User: The target is an acetyltransferase from Bacteroidota: MGINSRSVINQLILVNMHTSIINTGRMFVIREEGLESYLAYRIRGQELDLYSAYVPEVHRGRGYASQLILHGIHFAVLHGFRVKANCPAAEAYIRRNPEWHYTLAVAENA

The starting binder is a nanobody, numbered sequentially: QVQLVESGGGLVQPGRSLRLSCAASGYISKPSLMAWYRQAPGKQRELVASILGSHSAIYADSVKGRFTISRDNGKNTVYLQMNSLKPEDTAVYYCNVGRDSYWGQGTQVTVSS

In silico complex, binder last:
Amino acid sequence: MGINSRSVINQLILVNMHTSIINTGRMFVIREEGLESYLAYRIRGQELDLYSAYVPEVHRGRGYASQLILHGIHFAVLHGFRVKANCPAAEAYIRRNPEWHYTLAVAENA
Amino acid sequence: QVQLVESGGGLVQPGRSLRLSCAASGYISKPSLMAWYRQAPGKQRELVASILGSHSAIYADSVKGRFTISRDNGKNTVYLQMNSLKPEDTAVYYCNVGRDSYWGQGTQVTVSS
């Protein structure tokens, strides 16, 4: 028996995660089943402004908004931008994940 | 401090595969951004692939579909699976943790007939 529980879980995680997010230069996009979920962004100096997110109703609950927002944070950290969370989904994600607070454009008392 | 140990480079023929590994230690309190960069002689260092945690990956256009970045769950070891290697992939490959601070010594990948 060569398969262990950790290996099976890793395979399930990979199947459930969207492995490709397209960067159009204006938004990060997940294309699935003929539909698009997106996170619109704009770069202003050293700020990456995450200002609009959309997930089609039939795709809600699959984690797409969270995946897109994490990707935006990833892009910002990778390229040295500070993040502005200017949409409800991005703000909620950042609030739930305080490890990303250091990436924010607005200074905190810390 | 973070210590990085890269391995897996070598000389291979075009079309073959290599798997690079980078083990990082001591950096666990911040989001674990890990990346592979490469530098060919006379060229600027360029991003190849980056992973944030185990859930988000970004790739250079030149390697999309051929290279895959991954990591062990719960470990600070990151991998770069390089398939369908081409001569233009010849470079020293560097592991990086955090945008600013921690680089490995590099591992040479040479793709040649």

All structures and binding outcomes here are computed, not measured.

The first round changes the binder's serine 50 to aspartate and serine 56 to threonine. Both serines hydrogen-bond to target His74; Ser50 also touches target Leu78, and Ser56 target Leu70. True or false: these edits favor binding.

Advisor: False; they are predicted to disfavor it strongly. No reliable pose emerges, and neither edit can be singled out.

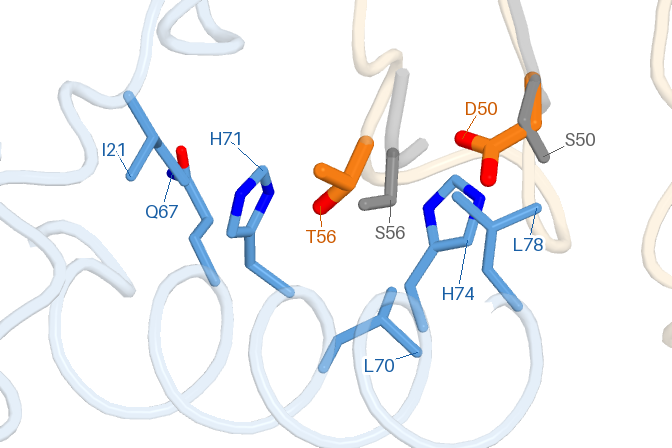
Serine 50 to aspartate and serine 56 to threonine, overlaid on the earlier pose near target His74 (old side chains gray, new orange, target blue). In every panel, a dashed line is a polar contact in that particular model; the text goes by what most predictions agree on, which may be fewer bonds.

User: Serine 29 to glycine, histidine 55 to glycine. Ser29 has no lasting contact; His55 grazes target Met17 and Leu70. Stronger binder, weaker, or no change?

Advisor: Much weaker in the prediction, with no dependable pose. Two glycines may make the loops too flexible.

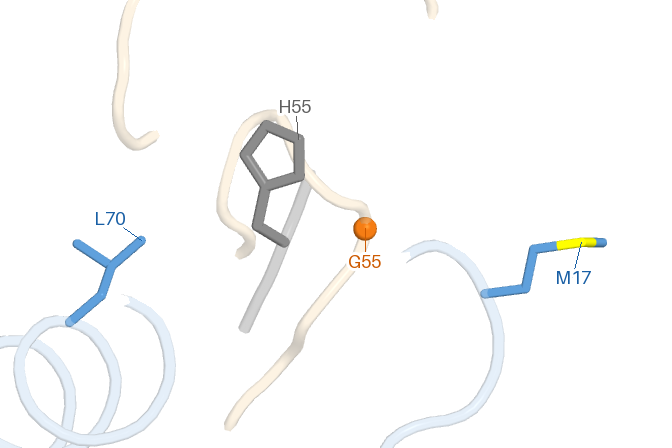
Histidine 55 to glycine, beside target Met17 and Leu70.

User: Lysine 30 to arginine, serine 56 to arginine. Lys30 brushes target Tyr102; Ser56 bonds to target His74. Will the binder engage more strongly?

Advisor: No, predicted engagement is far weaker. Arg30 rests against target Tyr102. Arg56 reaches target Thr19, Ile21 and His71, but only its backbone bonds to His74. Losing that side-chain bond may outweigh the additions.

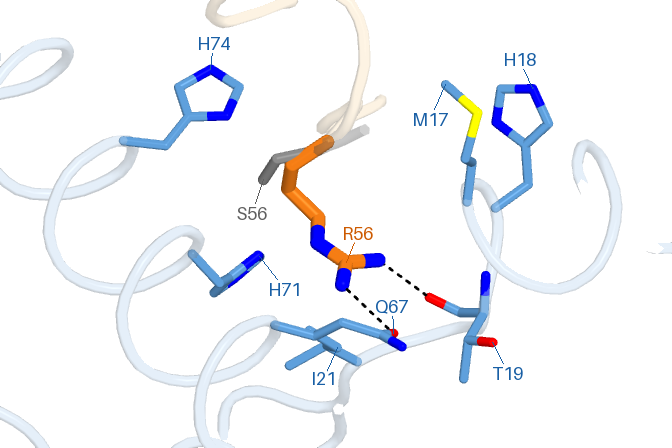
Serine 56 to arginine, near target Thr19, Ile21 and His74.

User: Explain what serine 50 to valine and isoleucine 58 to leucine do. Ser50 bonds to target His74; Ile58 lies against target His71, His74, Phe75 and Leu78.

Advisor: They severely impair predicted binding, leaving the pose uncertain. Valine lacks serine's hydroxyl, and leucine's different branching may fit the helix poorly.

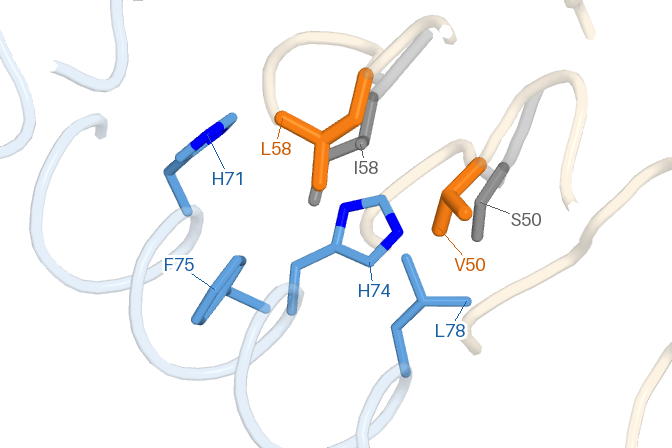
Serine 50 to valine and isoleucine 58 to leucine, overlaid on the earlier pose near target His74 and Leu78.

User: Leucine 52 to tyrosine, serine 56 to histidine. Leu52 touches target His74 and Trp100; Ser56, target Leu70 and His74. Is binding unaffected?

Advisor: No, modelled binding drops sharply. Tyr52 hydrogen-bonds to target Trp100 and His56 to target His74, but the binder shifts, perhaps crowded by the two rings.

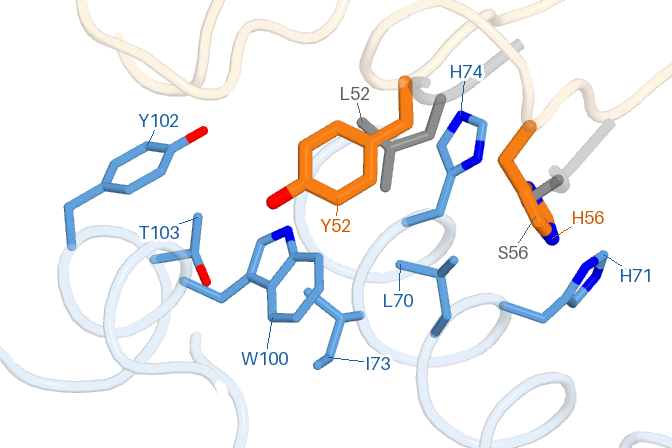
Leucine 52 to tyrosine and serine 56 to histidine, near target His74 and Trp100.

User: Leucine 33 to valine, serine 50 to lysine. Leu33 covers target Val77 and Leu78; Ser50 bonds to target His74. Do we lose affinity?

Advisor: Yes, predicted affinity falls steeply. The binder sits differently: Val33 only skims target Val77, and Lys50 bonds to the backbone of target Leu78. Both lost hydrophobic packing and the lost His74 bond may contribute.

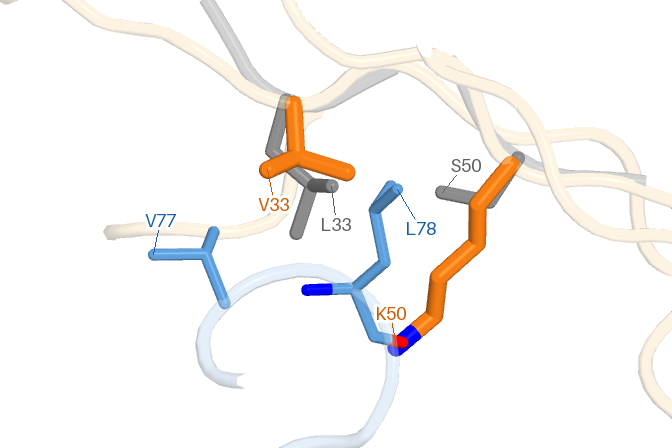
Leucine 33 to valine and serine 50 to lysine near target Val77 and Leu78, with the old binder overlaid on the new pose.

User: Serine 56 to tyrosine, alanine 57 to aspartate. Ser56 bonds to target His74; Ala57 grazes target His71 and His74. True or false: this favors binding.

Advisor: False; predicted binding is far worse, with no settled pose. Tyrosine may be too bulky here.

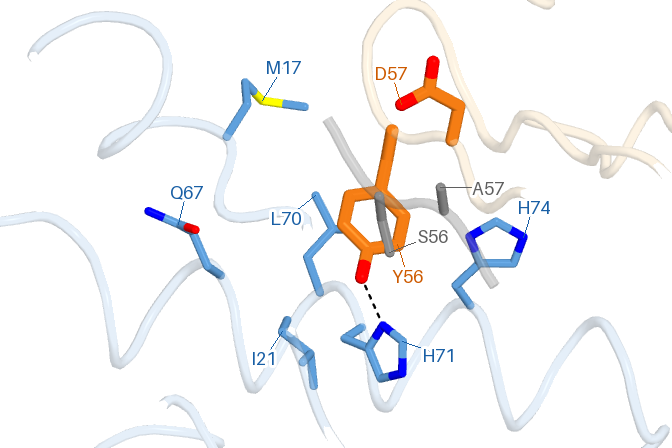
Serine 56 to tyrosine and alanine 57 to aspartate, near target His71 and His74.

User: Isoleucine 51 to serine, serine 56 to alanine. Ile51 only brushes target His74, Ser56's bonding partner. Stronger, weaker, or unchanged?

Advisor: Much weaker, as modelled. Ser51 still brushes target His74, and Ala56 keeps only its backbone bond there. The missing hydroxyl probably matters, though losing Ile51 could also loosen the fold.

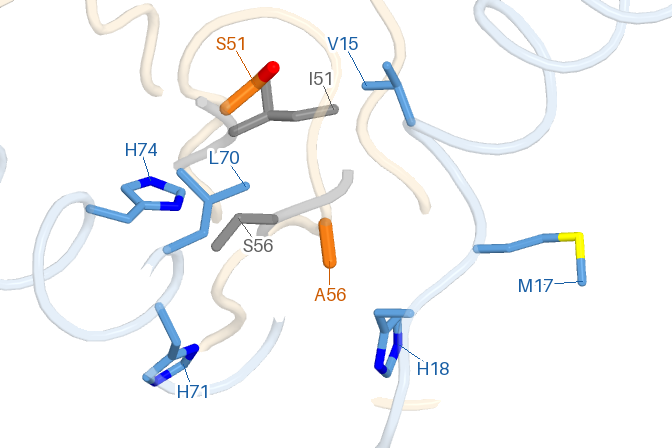
Isoleucine 51 to serine and serine 56 to alanine, near target Leu70 and His74.

User: Serine 56 to glutamine, arginine 99 to valine. Ser56 meets target Leu70 and His74; Arg99 lies along target Leu78, His79 and Gly80. Will engagement strengthen?

Advisor: No, it is expected to weaken greatly. There is no trustworthy pose to explain why.

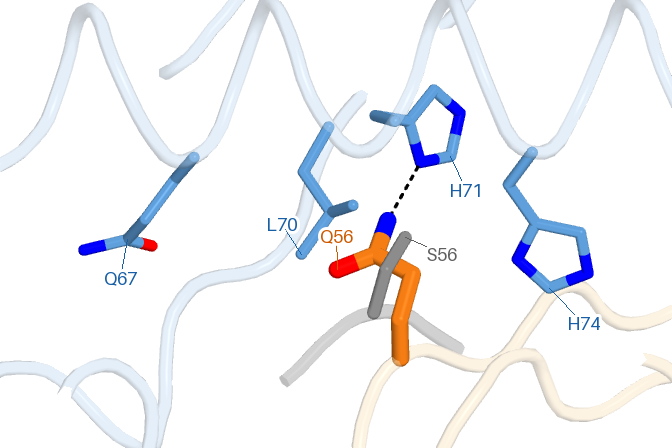
Serine 56 to glutamine, near target Leu70 and His74.

User: Explain the effect of alanine 57 to threonine and serine 101 to glutamate. Ala57 skims target His71 and His74; Ser101 has no persistent contact.

Advisor: They enhance predicted binding, and both enter the working design. Thr57 touches as lightly as alanine, and Glu101 finds no steady partner, so contacts don't explain the gain.

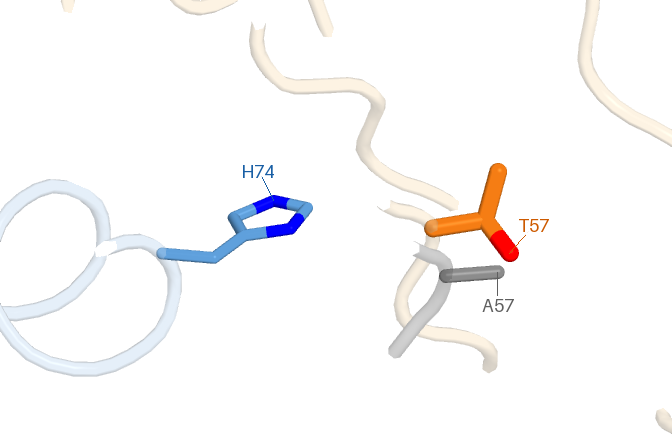
Alanine 57 to threonine, beside target His74.

User: Isoleucine 58 to glutamine, arginine 99 to histidine. Ile58 contacts target His71, His74, Phe75 and Leu78; Arg99, target Leu78 through Gly80. Is the working design's binding unaffected?

Advisor: No, computed binding drops greatly. Both new residues hydrogen-bond to the target's backbone, but Gln58 leaves target Phe75 and Leu78. That hydrophobic patch probably prefers a nonpolar partner.

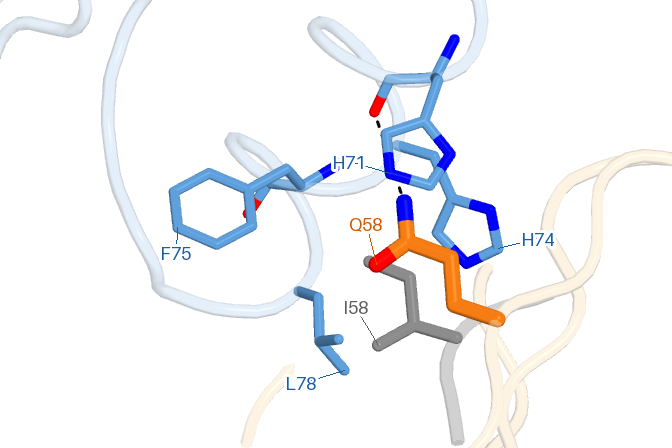
Isoleucine 58 to glutamine, near target His71, Phe75 and Leu78.

User: Glycine 53 to tryptophan, serine 56 to valine. Gly53 grazes target Trp100; Ser56 bonds to target His74. Do we lose affinity?

Advisor: Yes, predicted affinity plunges, and the pose is unresolved. Valine's side chain cannot hydrogen-bond, a plausible cause, though tryptophan may contribute.

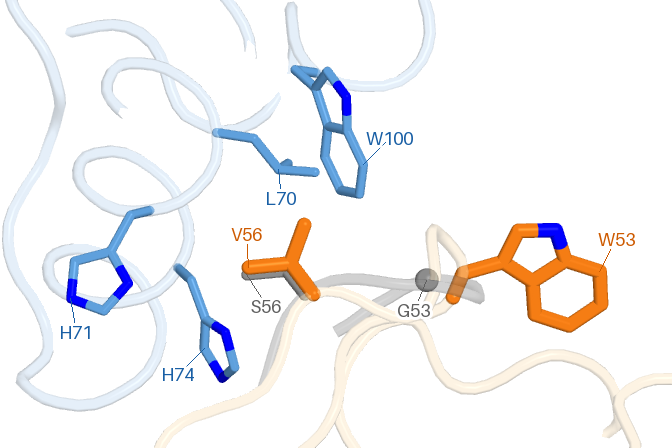
Glycine 53 to tryptophan and serine 56 to valine, overlaid on the earlier pose near target His74 and Trp100.

User: Isoleucine 51 to threonine, leucine 52 to tryptophan. Ile51 brushes target His74; Leu52 now touches target Ile73, His74 and Trp100. True or false: binding benefits.

Advisor: False; predicted binding suffers badly. Thr51 stays peripheral, while Trp52 keeps target His74 and Trp100 but loses Ile73. Binder Ser56 loses its backbone bond to target His74, suggesting the large ring displaces the loop.

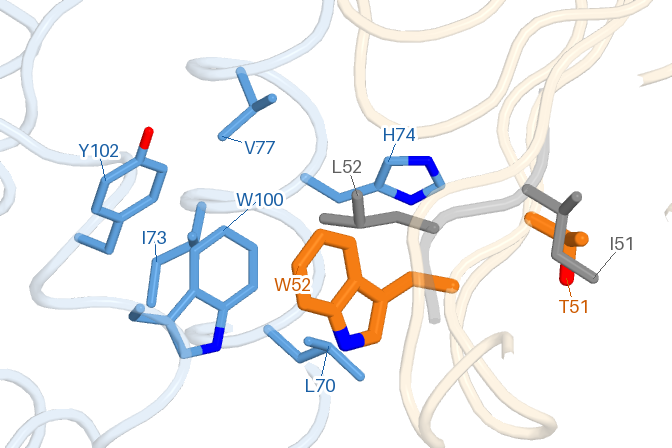
Isoleucine 51 to threonine and leucine 52 to tryptophan, near target Ile73, His74 and Trp100.

User: Leucine 52 to alanine, arginine 99 to glycine. Leu52 touches target Ile73, His74 and Trp100; Arg99, target Leu78 through Gly80. Stronger, weaker, or no change?

Advisor: Essentially no predicted change, so the working design stays. Ala52 retains target His74 and Trp100; Gly99 has no lasting contact. New packing by binder Ser32, Leu33 and Ser50 may compensate.

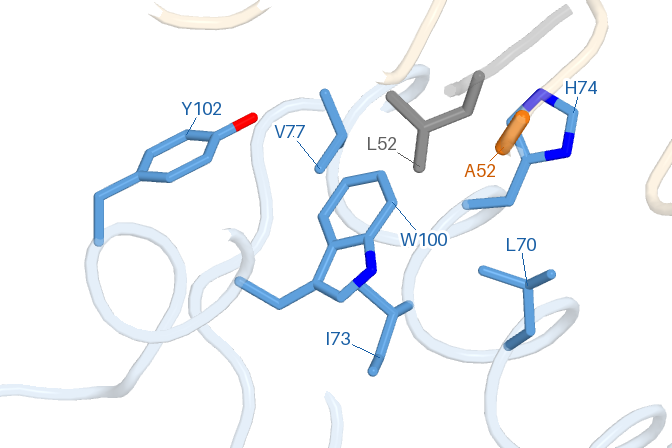
Leucine 52 to alanine, near target His74 and Trp100.

User: Glycine 53 to phenylalanine, serine 56 to aspartate. Gly53 skims target Trp100; Ser56 meets target Leu70 and His74. Will the binder engage more strongly?

Advisor: Yes, more strongly in the prediction, and both edits join the working design. Asp56 hydrogen-bonds to target His71 and His74, and binder Leu52 gains target Leu70. A short carboxylate probably suits the paired histidines, though Phe53, without steady contact, might help shape the loop.

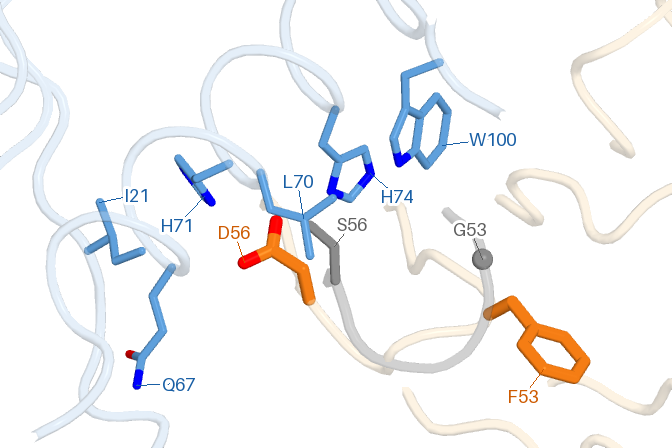
Glycine 53 to phenylalanine and serine 56 to aspartate, near target His71, His74 and Trp100.

User: Explain what histidine 55 to glycine and aspartate 56 to serine do. His55 now has no stable contact; Asp56 bridges target His71 and His74.

Advisor: They greatly impair modelled binding, and no convincing pose remains. Losing the bridge or loosening the loop could be responsible.

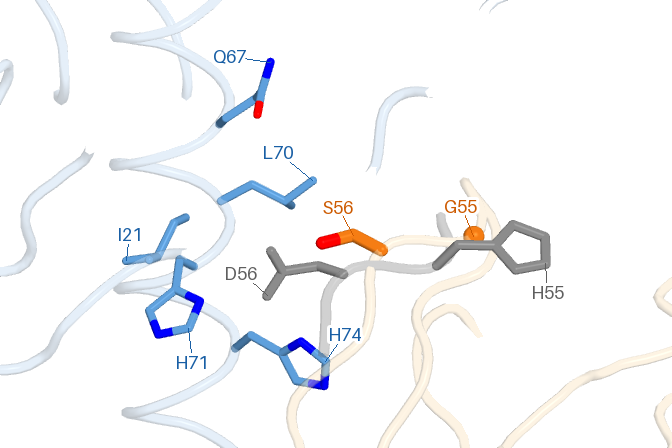
Histidine 55 to glycine and aspartate 56 to serine, near target His71 and His74.

User: Isoleucine 28 to threonine, aspartate 56 to serine. Ile28 has no regular contact; Asp56 bonds to those same target histidines. Is binding unaffected?

Advisor: No, predicted binding drops steeply, with no reliable pose. Both variants removing Asp56 fare badly, which suggests the carboxylate matters, although neither isolates it.

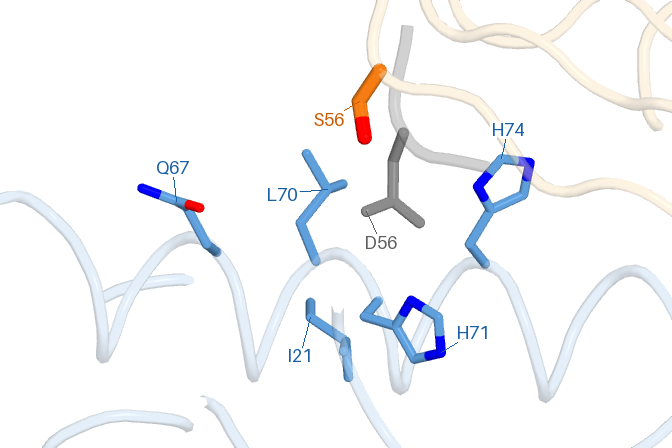
Aspartate 56 to serine, near target His71 and His74.

User: Which design comes out best?

Advisor: The predicted best carries alanine 57 to threonine, serine 101 to glutamate, glycine 53 to phenylalanine and serine 56 to aspartate: QVQLVESGGGLVQPGRSLRLSCAASGYISKPSLMAWYRQAPGKQRELVASILFSHDTIYADSVKGRFTISRDNGKNTVYLQMNSLKPEDTAVYYCNVGRDEYWGQGTQVTVSS

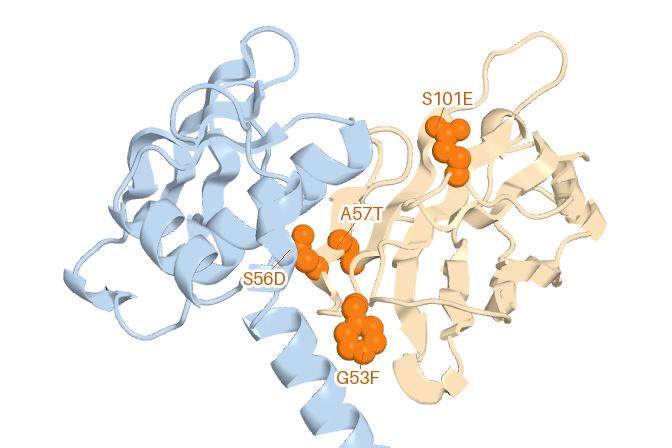
The final complex, target pale blue and binder pale orange, with changed side chains as orange spheres.

User: What does this target want from a binder?

Advisor: The predictions favor short polar side chains facing the target's helical histidines: binder Ser50 bonding to His74, and Asp56 to His71 and His74. Around them, they favor aliphatic packing: binder Leu33, Leu47 and Ile58 around target Leu78, and binder Leu52 against target Leu70, His74 and Trp100. Alanine at binder position 52 is tolerated alongside glycine at 99.

They disfavor variants with long, aromatic, branched or nonpolar replacements for serine at binder position 56, aromatic rings at 52, or replacements for Ser50 or Ile58. Because every edit comes paired, these preferences remain inferences.